Reading a minibinder interface on the endoribonuclease YbeY

The target is bacterial YbeY: MLKINFNKRVKCSWTSGRIKKVFNIISSRIKISGELEINIVGEKEIKDLNFRYRKKNKVTDVLSFAWQEDSVVKTKNLGQIYICYPQIERQAKEFKVLVEEEFVRMLTHGFLHIIGYNHEKNKDAKKMFKIQEEVVGEVFKN

The starting design is an 80-residue helical minibinder: MSEEELERIKERLREAREYFRKGYITPGEFRDALEEAAEELLRGGFSPREVARILRELAGLGDKDRAALEEVIEELEEEQ

The site centers on the target's His109, His113 and His119, with Asp61 nearby. Around them lie a positively charged stretch (Arg54, Lys56, Lys58), a patch formed by Gln91, Phe95 and Met106, and a helix bearing Asn122, Ala125, Lys126 and Phe129. The binder meets this surface with its first two helices and the loop between them.

All structures and outcomes here are model predictions, not experimental results. Substitutions are always in the binder, and the partners named for them are in the target. Each design is built on, and compared with, the template, meaning the best design so far.

The first design changes glutamate 15 to arginine, glutamate 35 to aspartate and glutamate 75 to arginine. Only Glu35 has a lasting contact, lying against the target's Lys58 in a salt bridge, a pairing of opposite charges. The combination is computed to be favorable and becomes the template. The shorter Asp35 keeps the bridge, and the backbone of binder Arg31 gains a hydrogen bond to Lys58. Arg15 finds no stable partner in this model, and Arg75 sits near Lys58 despite sharing its charge. The new backbone bond may help, but no single substitution can be credited.

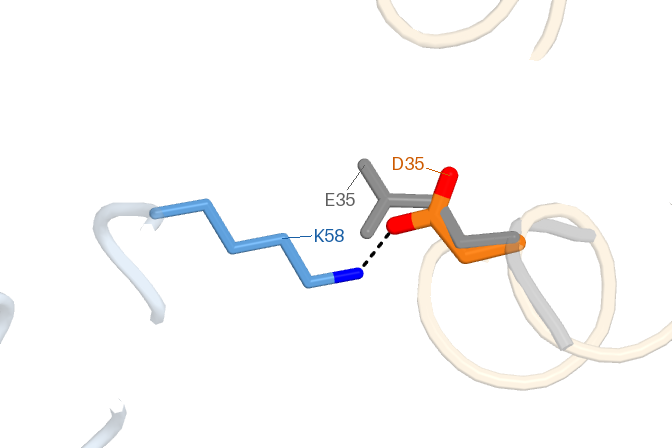
Glutamate 35 to aspartate beside Lys58, with the old side chain in gray, the new one in orange and the target in blue. The close-ups each come from a single predicted structure, whose polar contacts are dashed; the text goes by what most predictions agree on, which may be fewer bonds.

Next come threonine 26 to asparagine and arginine 31 to isoleucine. Thr26, in the loop, hydrogen-bonds to the target's Asp61 and rests against Met106 and His109, while Arg31 makes the backbone bond to Lys58. Computed binding goes down sharply. Asn26 keeps the same partners, but Ile31 merely leans on Lys58, and binder Phe20 leaves the target's Phe95. Those losses may matter, or asparagine may fit less snugly than the branched threonine.

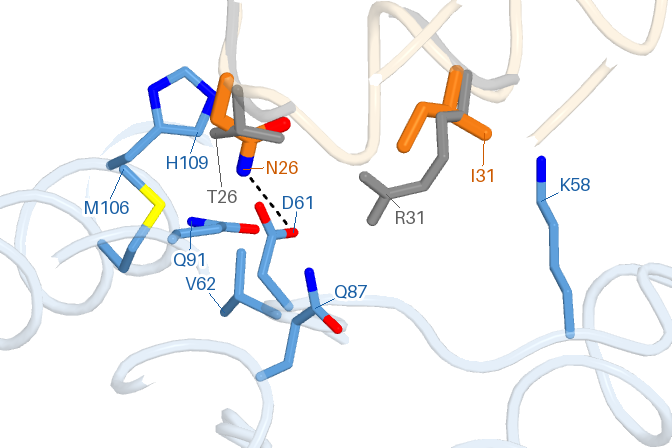
Threonine 26 to asparagine and arginine 31 to isoleucine, with target Lys58, Asp61, Met106 and His109.

Two acids on the second helix change together, glutamate 29 to histidine and aspartate 32 to glutamine. Glu29 hydrogen-bonds to the target's His109, His113 and His119, and Asp32 forms salt bridges with Arg54 and Lys58 while touching Lys56. This design is far less likely to bind, by the model, which cannot place it reliably. Removing negative charge opposite both the histidines and the basic stretch is a plausible cause.

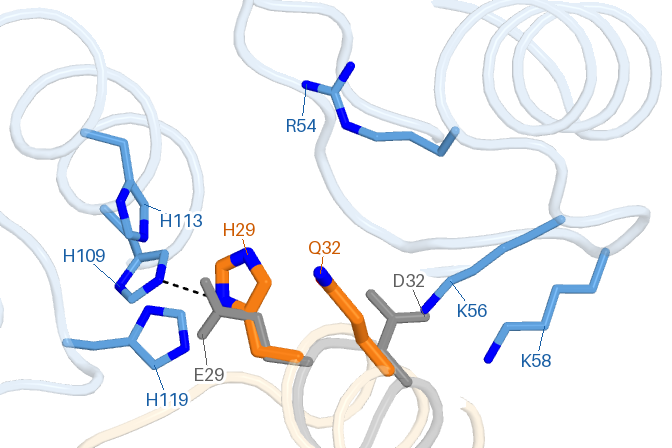
Glutamate 29 to histidine and aspartate 32 to glutamine, with the target's histidines, Arg54, Lys56 and Lys58.

Another design pairs tyrosine 19 to glutamate with glutamate 29 to aspartate. Tyr19 covers the target's Ala125 and hydrogen-bonds to the backbone of Asn122, and Glu29 holds the histidines. The pair underperforms badly in silico. Neither new residue keeps a partner, and contacts shift elsewhere, with binder Phe20 leaving Phe95 and Arg31 bonding to Gln91. Aspartate has the same charge as glutamate but is one carbon shorter, so it may fall short of the histidines. The missing tyrosine ring could contribute too.

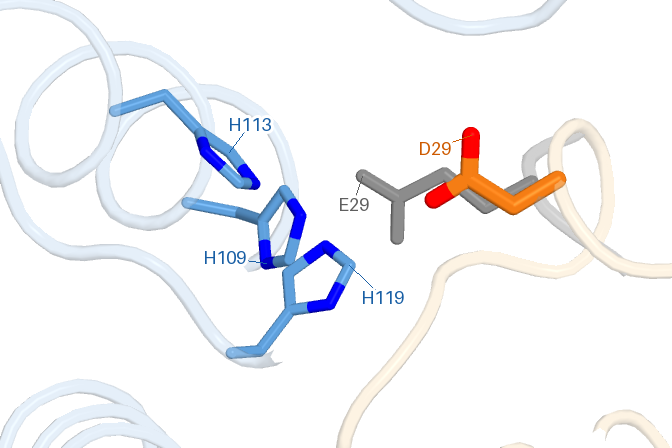
Glutamate 29 to aspartate, with target His109, His113 and His119.

Tyrosine 19 to glutamate now joins proline 27 to glycine and glycine 28 to serine. Tyr19 lies over Ala125, Pro27 meets the target's Gln91 and Phe95, and the Gly28 backbone bonds to Asp61. The set is predicted to weaken binding greatly, and the binder's position becomes uncertain. Losing both rings probably costs nonpolar contact, and glycine may loosen the start of the second helix.

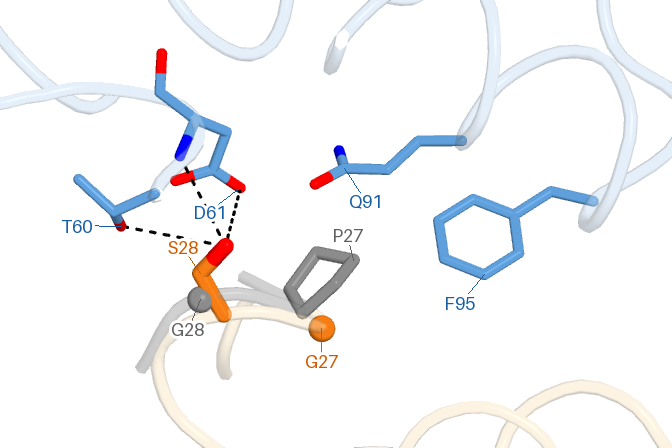
Proline 27 to glycine and glycine 28 to serine, with target Thr60, Asp61, Gln91 and Phe95.

The following design takes proline 27 to glutamate, glutamate 29 to aspartate and aspartate 32 to methionine. The originals face Gln91 and Phe95, the histidines and the basic stretch, respectively. These substitutions are computed to be highly unfavorable, with no trustworthy arrangement of the complex. Each is suspect: a charge arrives beside an aromatic ring, the central acid shortens, and methionine cannot form salt bridges.

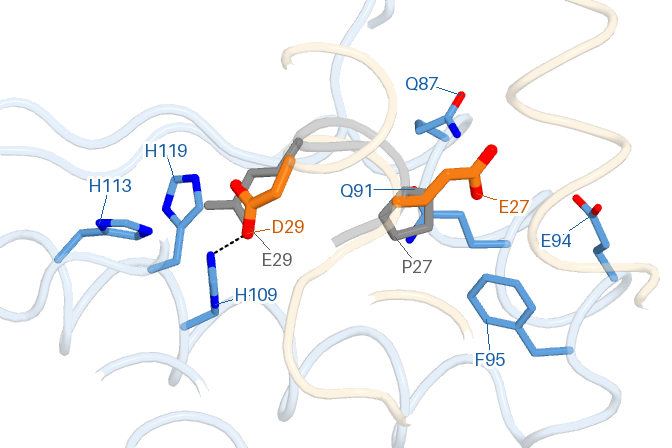
Proline 27 to glutamate and glutamate 29 to aspartate, with target Gln91, Phe95 and the histidines.

Glycine 28 to lysine is tried with glutamate 29 to glutamine, at neighboring positions that bond to Asp61 and the histidines. Computed binding falls steeply, and the model settles on no convincing placement. A long lysine may lack room where the backbone approaches the target so closely, and glutamine gives up the charge.

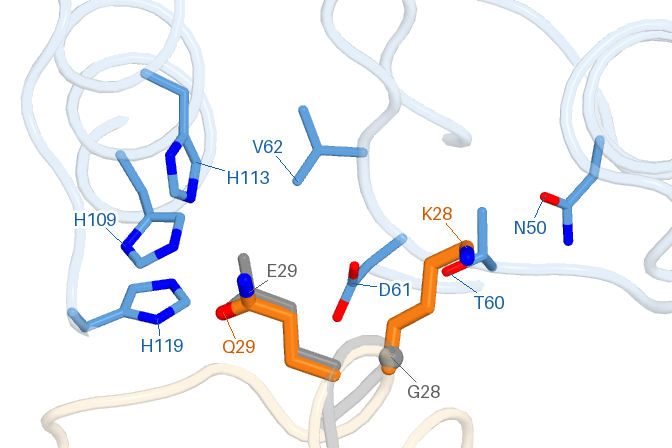
Glycine 28 to lysine and glutamate 29 to glutamine, overlaid on the template's pose, with target Thr60, Asp61 and the histidines.

Glutamate 29 to glutamine then appears with aspartate 35 to glutamate, changing the histidines' partner and a salt bridge partner of Lys58. The design is much less likely to bind, by the model. Gln29 bonds only to His109, while Glu35 keeps its bridge and the Arg31 backbone bond disappears. Glutamine is nearly the same shape as glutamate, so the lost bonds suggest that the histidines need the carboxylate itself, although Glu35 may share the blame.

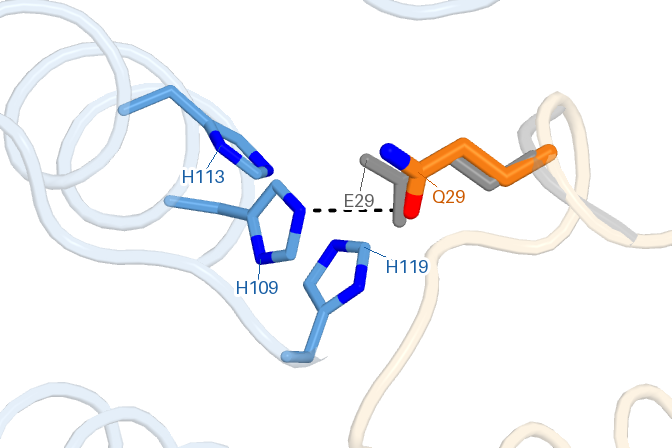
Glutamate 29 to glutamine, with target His109, His113 and His119.

The next design combines glycine 28 to serine, aspartate 35 to glutamate and arginine 75 to glutamate. Gly28 bonds to Asp61, Asp35 pairs with Lys58, and Arg75 lies near that lysine. It underperforms in silico. Ser28 adds hydrogen bonds with the target's Thr60 and Asp61, and Glu35 keeps the bridge, but Glu75 has no partner and Arg31 loses its backbone bond. Extra hydrogen bonds evidently do not guarantee a gain. Since two substitutions restore starting residues, the serine's own effect is unclear.

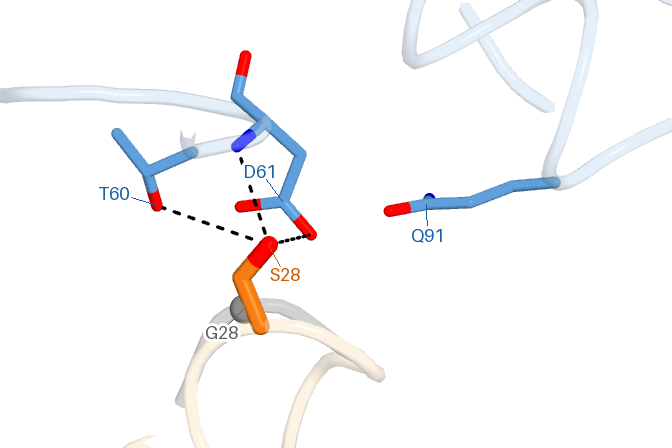
Glycine 28 to serine, with target Thr60, Asp61 and Gln91.

In the binder's third and fourth helices, the substitutions are leucine 58 to glutamate and leucine 69 to valine. Neither leucine has a persistent contact with YbeY. The pair is predicted to strengthen binding, and both substitutions pass into the new template. The replacements also stay clear of the target, so contacts do not explain the gain. An effect on the binder's own fold is possible.

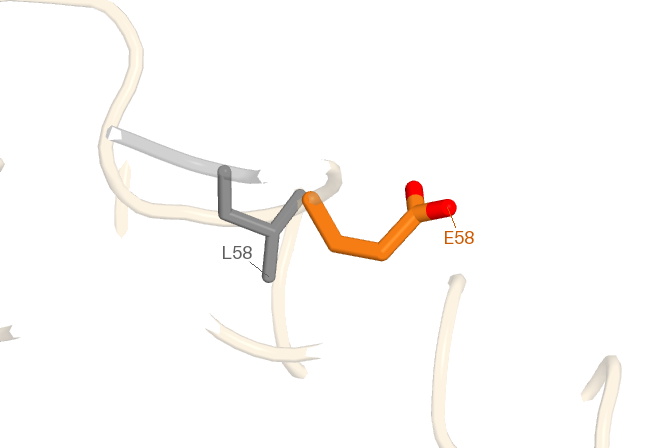
Leucine 58 to glutamate in the binder, with no target residue near enough to show.

Tyrosine 24 to leucine comes with arginine 75 to leucine. Tyr24, in the loop, spreads across the target's Ala125, Lys126 and Phe129, and Arg75 now touches Lys58. Computed binding drops a long way. Leu24 retains Ala125 and Phe129 but not Lys126, and Leu75 loses contact. The target helix may need the broad face of an aromatic ring, though the two effects are not separated.

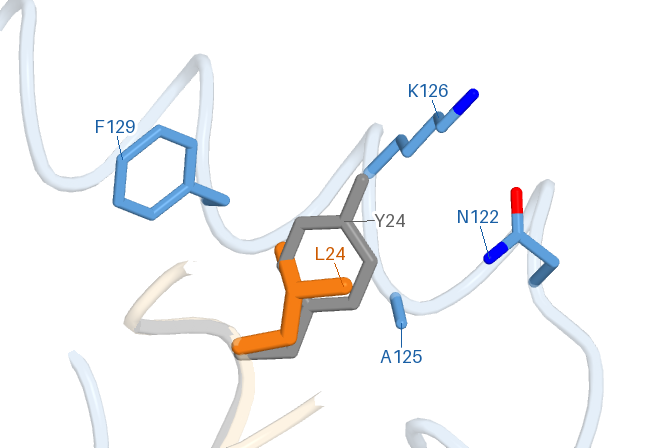
Tyrosine 24 to leucine, with target Asn122, Ala125, Lys126 and Phe129.

Next are phenylalanine 20 to methionine, tyrosine 24 to glycine and glutamate 36 to arginine. Phe20 meets the target's Phe95, Tyr24 covers the Ala125 helix, and Glu36 forms a salt bridge with Lys56. The result is computed to be strongly unfavorable. Met20 and Gly24 only graze the target, Arg36 has no partner, and binder Lys22 ends up near the similarly charged Lys126. Stripping two aromatic rings and reversing a complementary charge probably all contribute.

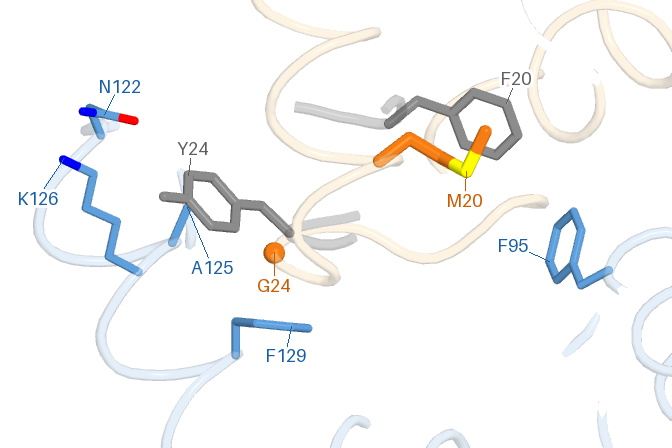
Phenylalanine 20 to methionine and tyrosine 24 to glycine, with target Phe95, Ala125, Lys126 and Phe129.

Another set is tyrosine 19 to histidine, tyrosine 24 to isoleucine and glycine 28 to histidine. Both tyrosines lie along the Ala125 helix, and Gly28 bonds to Asp61. This design underperforms by a wide margin in silico and cannot be positioned with confidence. Smaller side chains may cover that helix poorly, while a ring at position 28 may crowd the target.

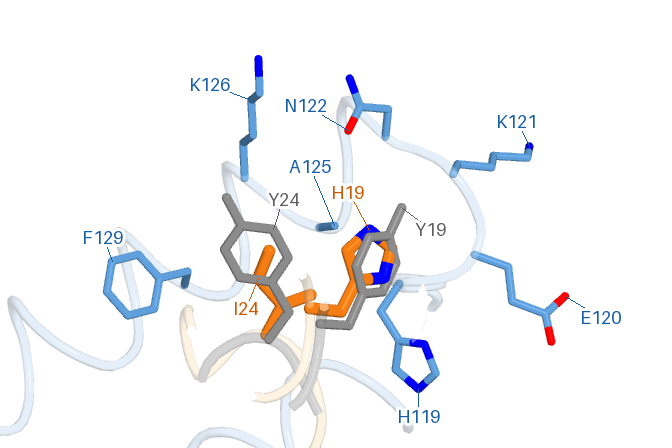
Tyrosine 19 to histidine and tyrosine 24 to isoleucine, with target Asn122, Ala125, Lys126 and Phe129.

Proline 27 to leucine is combined with arginine 31 to tyrosine and arginine 75 to tyrosine. Pro27 rests against Gln91 and Phe95, and both arginines meet Lys58. Together they are predicted to weaken binding severely. Leu27 trades its partners for the target's Gln87 and a backbone bond to Asp61, Tyr31 lies against Lys58, and Tyr75 bonds to the backbone of Asn57. Binder Tyr19 loses its Asn122 bond and Tyr24 leaves Ala125 and Lys126, which suggests that the bulkier residues shift the whole binder.

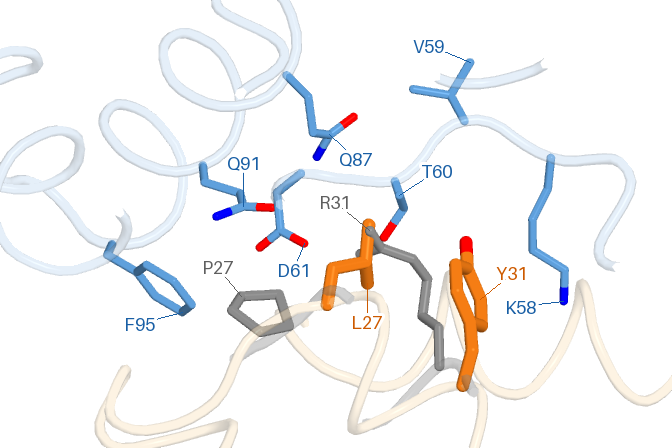
Proline 27 to leucine and arginine 31 to tyrosine, with target Lys58, Asp61, Gln87, Gln91 and Phe95.

The next substitutions are aspartate 35 to glutamine, lysine 64 to methionine and arginine 75 to isoleucine. Asp35 and Arg75 contact Lys58, and Lys64, on the fourth helix, touches the target's Phe95. Computed binding is essentially unchanged, so the template stays. Gln35 hydrogen-bonds to Lys58, Ile75 rests against it, and Met64 meets Glu94 and Phe95. These positions seem tolerant, and the Arg31 backbone bond, lost here too, appears not to be essential.

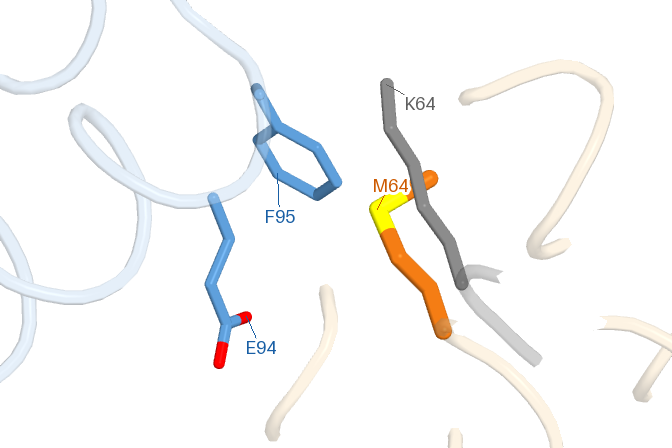
Lysine 64 to methionine, with target Glu94 and Phe95.

Tyrosine 19 to phenylalanine accompanies glutamate 36 to aspartate. Tyr19 bonds to the Asn122 backbone and covers Ala125, while Glu36 pairs with Lys56. The design is about as likely to bind, by the model, and is not carried forward. Phe19 lies against Asn122 and Ala125 without the hydrogen bond, and Asp36 keeps the salt bridge. The six-membered ring therefore seems to matter more than the hydroxyl, and either acid appears to reach Lys56.

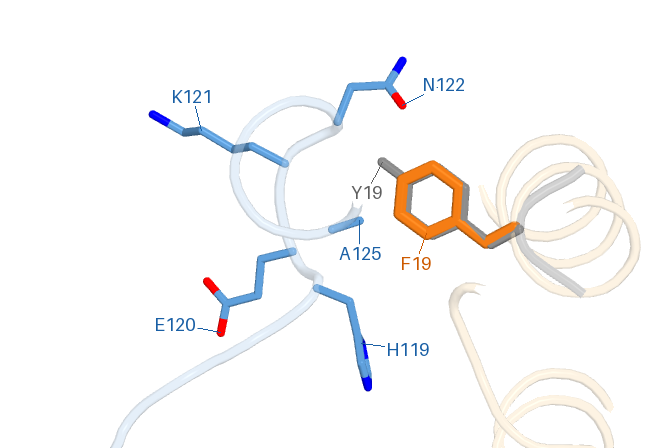
Tyrosine 19 to phenylalanine, with target residues His119 through Asn122 and Ala125.

Then come arginine 15 to lysine, tyrosine 19 to threonine and glycine 28 to aspartate. In this template Arg15 hydrogen-bonds to the backbone of the target's Glu120, Tyr19 meets Asn122 and Ala125, and Gly28 bonds to Asp61. Computed binding goes down heavily. Lys15 and Thr19 hold no partners, and Asp28 bonds to Thr60 but sits beside the negative Asp61. Repulsion there and lost contact along the first helix are both plausible causes.

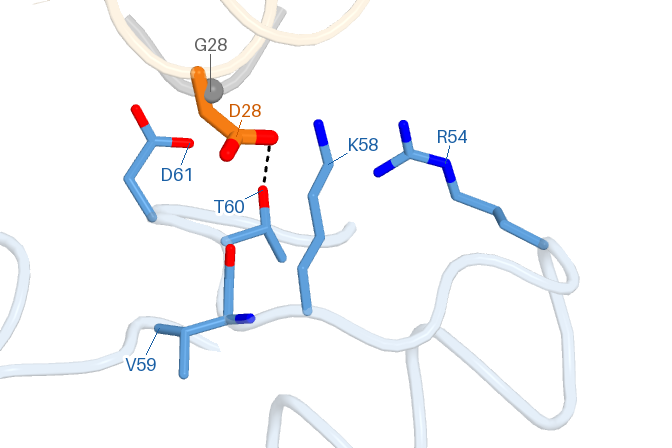
Glycine 28 to aspartate, with target Arg54, Lys58, Thr60 and Asp61.

Threonine 26 to serine is paired with aspartate 35 to glutamine. Thr26 contacts Asp61, Met106 and His109, and Asp35 pairs with Lys58. This design is computed to be unfavorable. Ser26 keeps Asp61 and Met106 but loses His109, while Gln35 hydrogen-bonds to Lys58. Because Gln35 was tolerated earlier, albeit in different company, threonine's missing methyl group is the likelier cause.

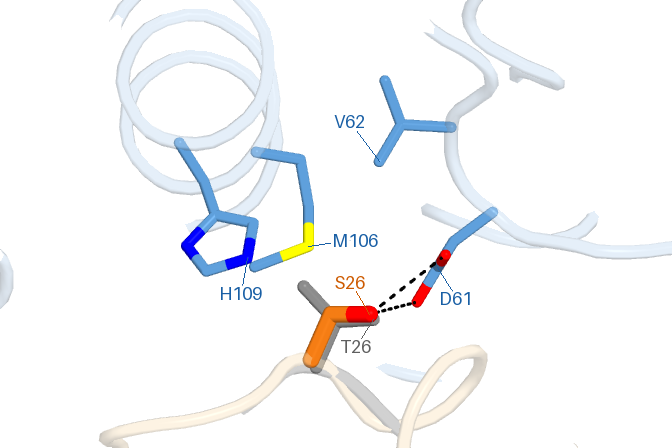
Threonine 26 to serine, with target Asp61, Val62, Met106 and His109.

A further design takes proline 27 to valine, glutamate 36 to aspartate and lysine 64 to valine. Pro27 meets Gln91 and Phe95, Glu36 pairs with Lys56, and Lys64 touches Phe95. It performs on a par with the template in silico, and the template stands. All those contacts survive, and Val27, whose backbone has the amide hydrogen that proline lacks, adds a bond to Asp61. A compact nonpolar side chain seems sufficient at position 27.

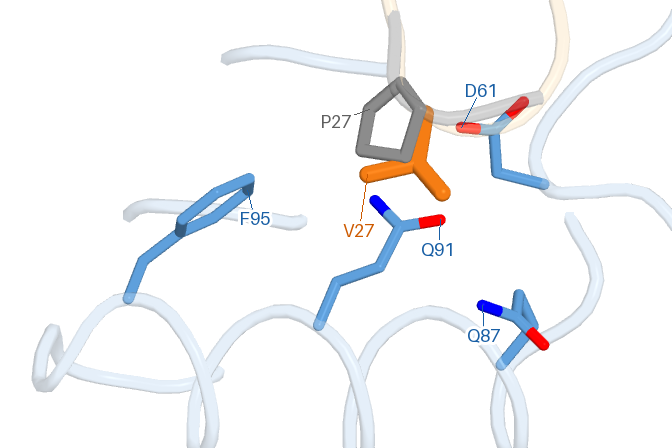
Proline 27 to valine, with target Asp61, Gln87, Gln91 and Phe95.

The best design overall is this template: MSEEELERIKERLRRAREYFRKGYITPGEFRDALDEAAEELLRGGFSPREVARILREEAGLGDKDRAAVEEVIERLEEEQ

It carries glutamate 15 to arginine, glutamate 35 to aspartate, leucine 58 to glutamate, leucine 69 to valine and glutamate 75 to arginine. It is far more likely to bind than the starting design, by the model, and its interface is predicted with confidence.

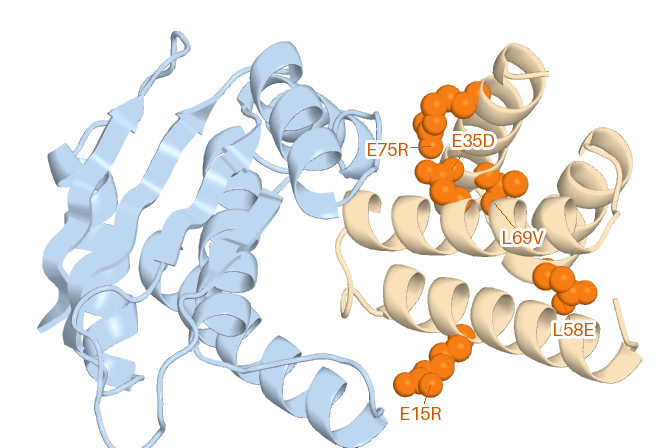
The final complex, with the target in pale blue, the binder in pale orange and the side chains that differ from the start as orange spheres.

The predictions favor preserving the center of this interface, with the caution that every design changed several residues at once. The clearest preference is for glutamate at binder position 29, with the charge and reach to engage the target's histidines. Around it they favor threonine at 26, proline or valine at 27, and glycine at 28, where the backbone meets Asp61. Aromatic rings appear to suit the flanks: tyrosine or phenylalanine at 19 and tyrosine at 24 along the Ala125 helix, and phenylalanine at 20 against Phe95.

Facing the target's basic stretch, the predictions favor aspartate at 32, either acid at 36, and keeping arginine at 31. Binder positions 35, 64 and 75 look more forgiving. What they disfavor is shortening or neutralizing Glu29, putting bulk or charge at 28, shrinking the aromatic side chains, and removing or reversing the negative charges at 32 and 36.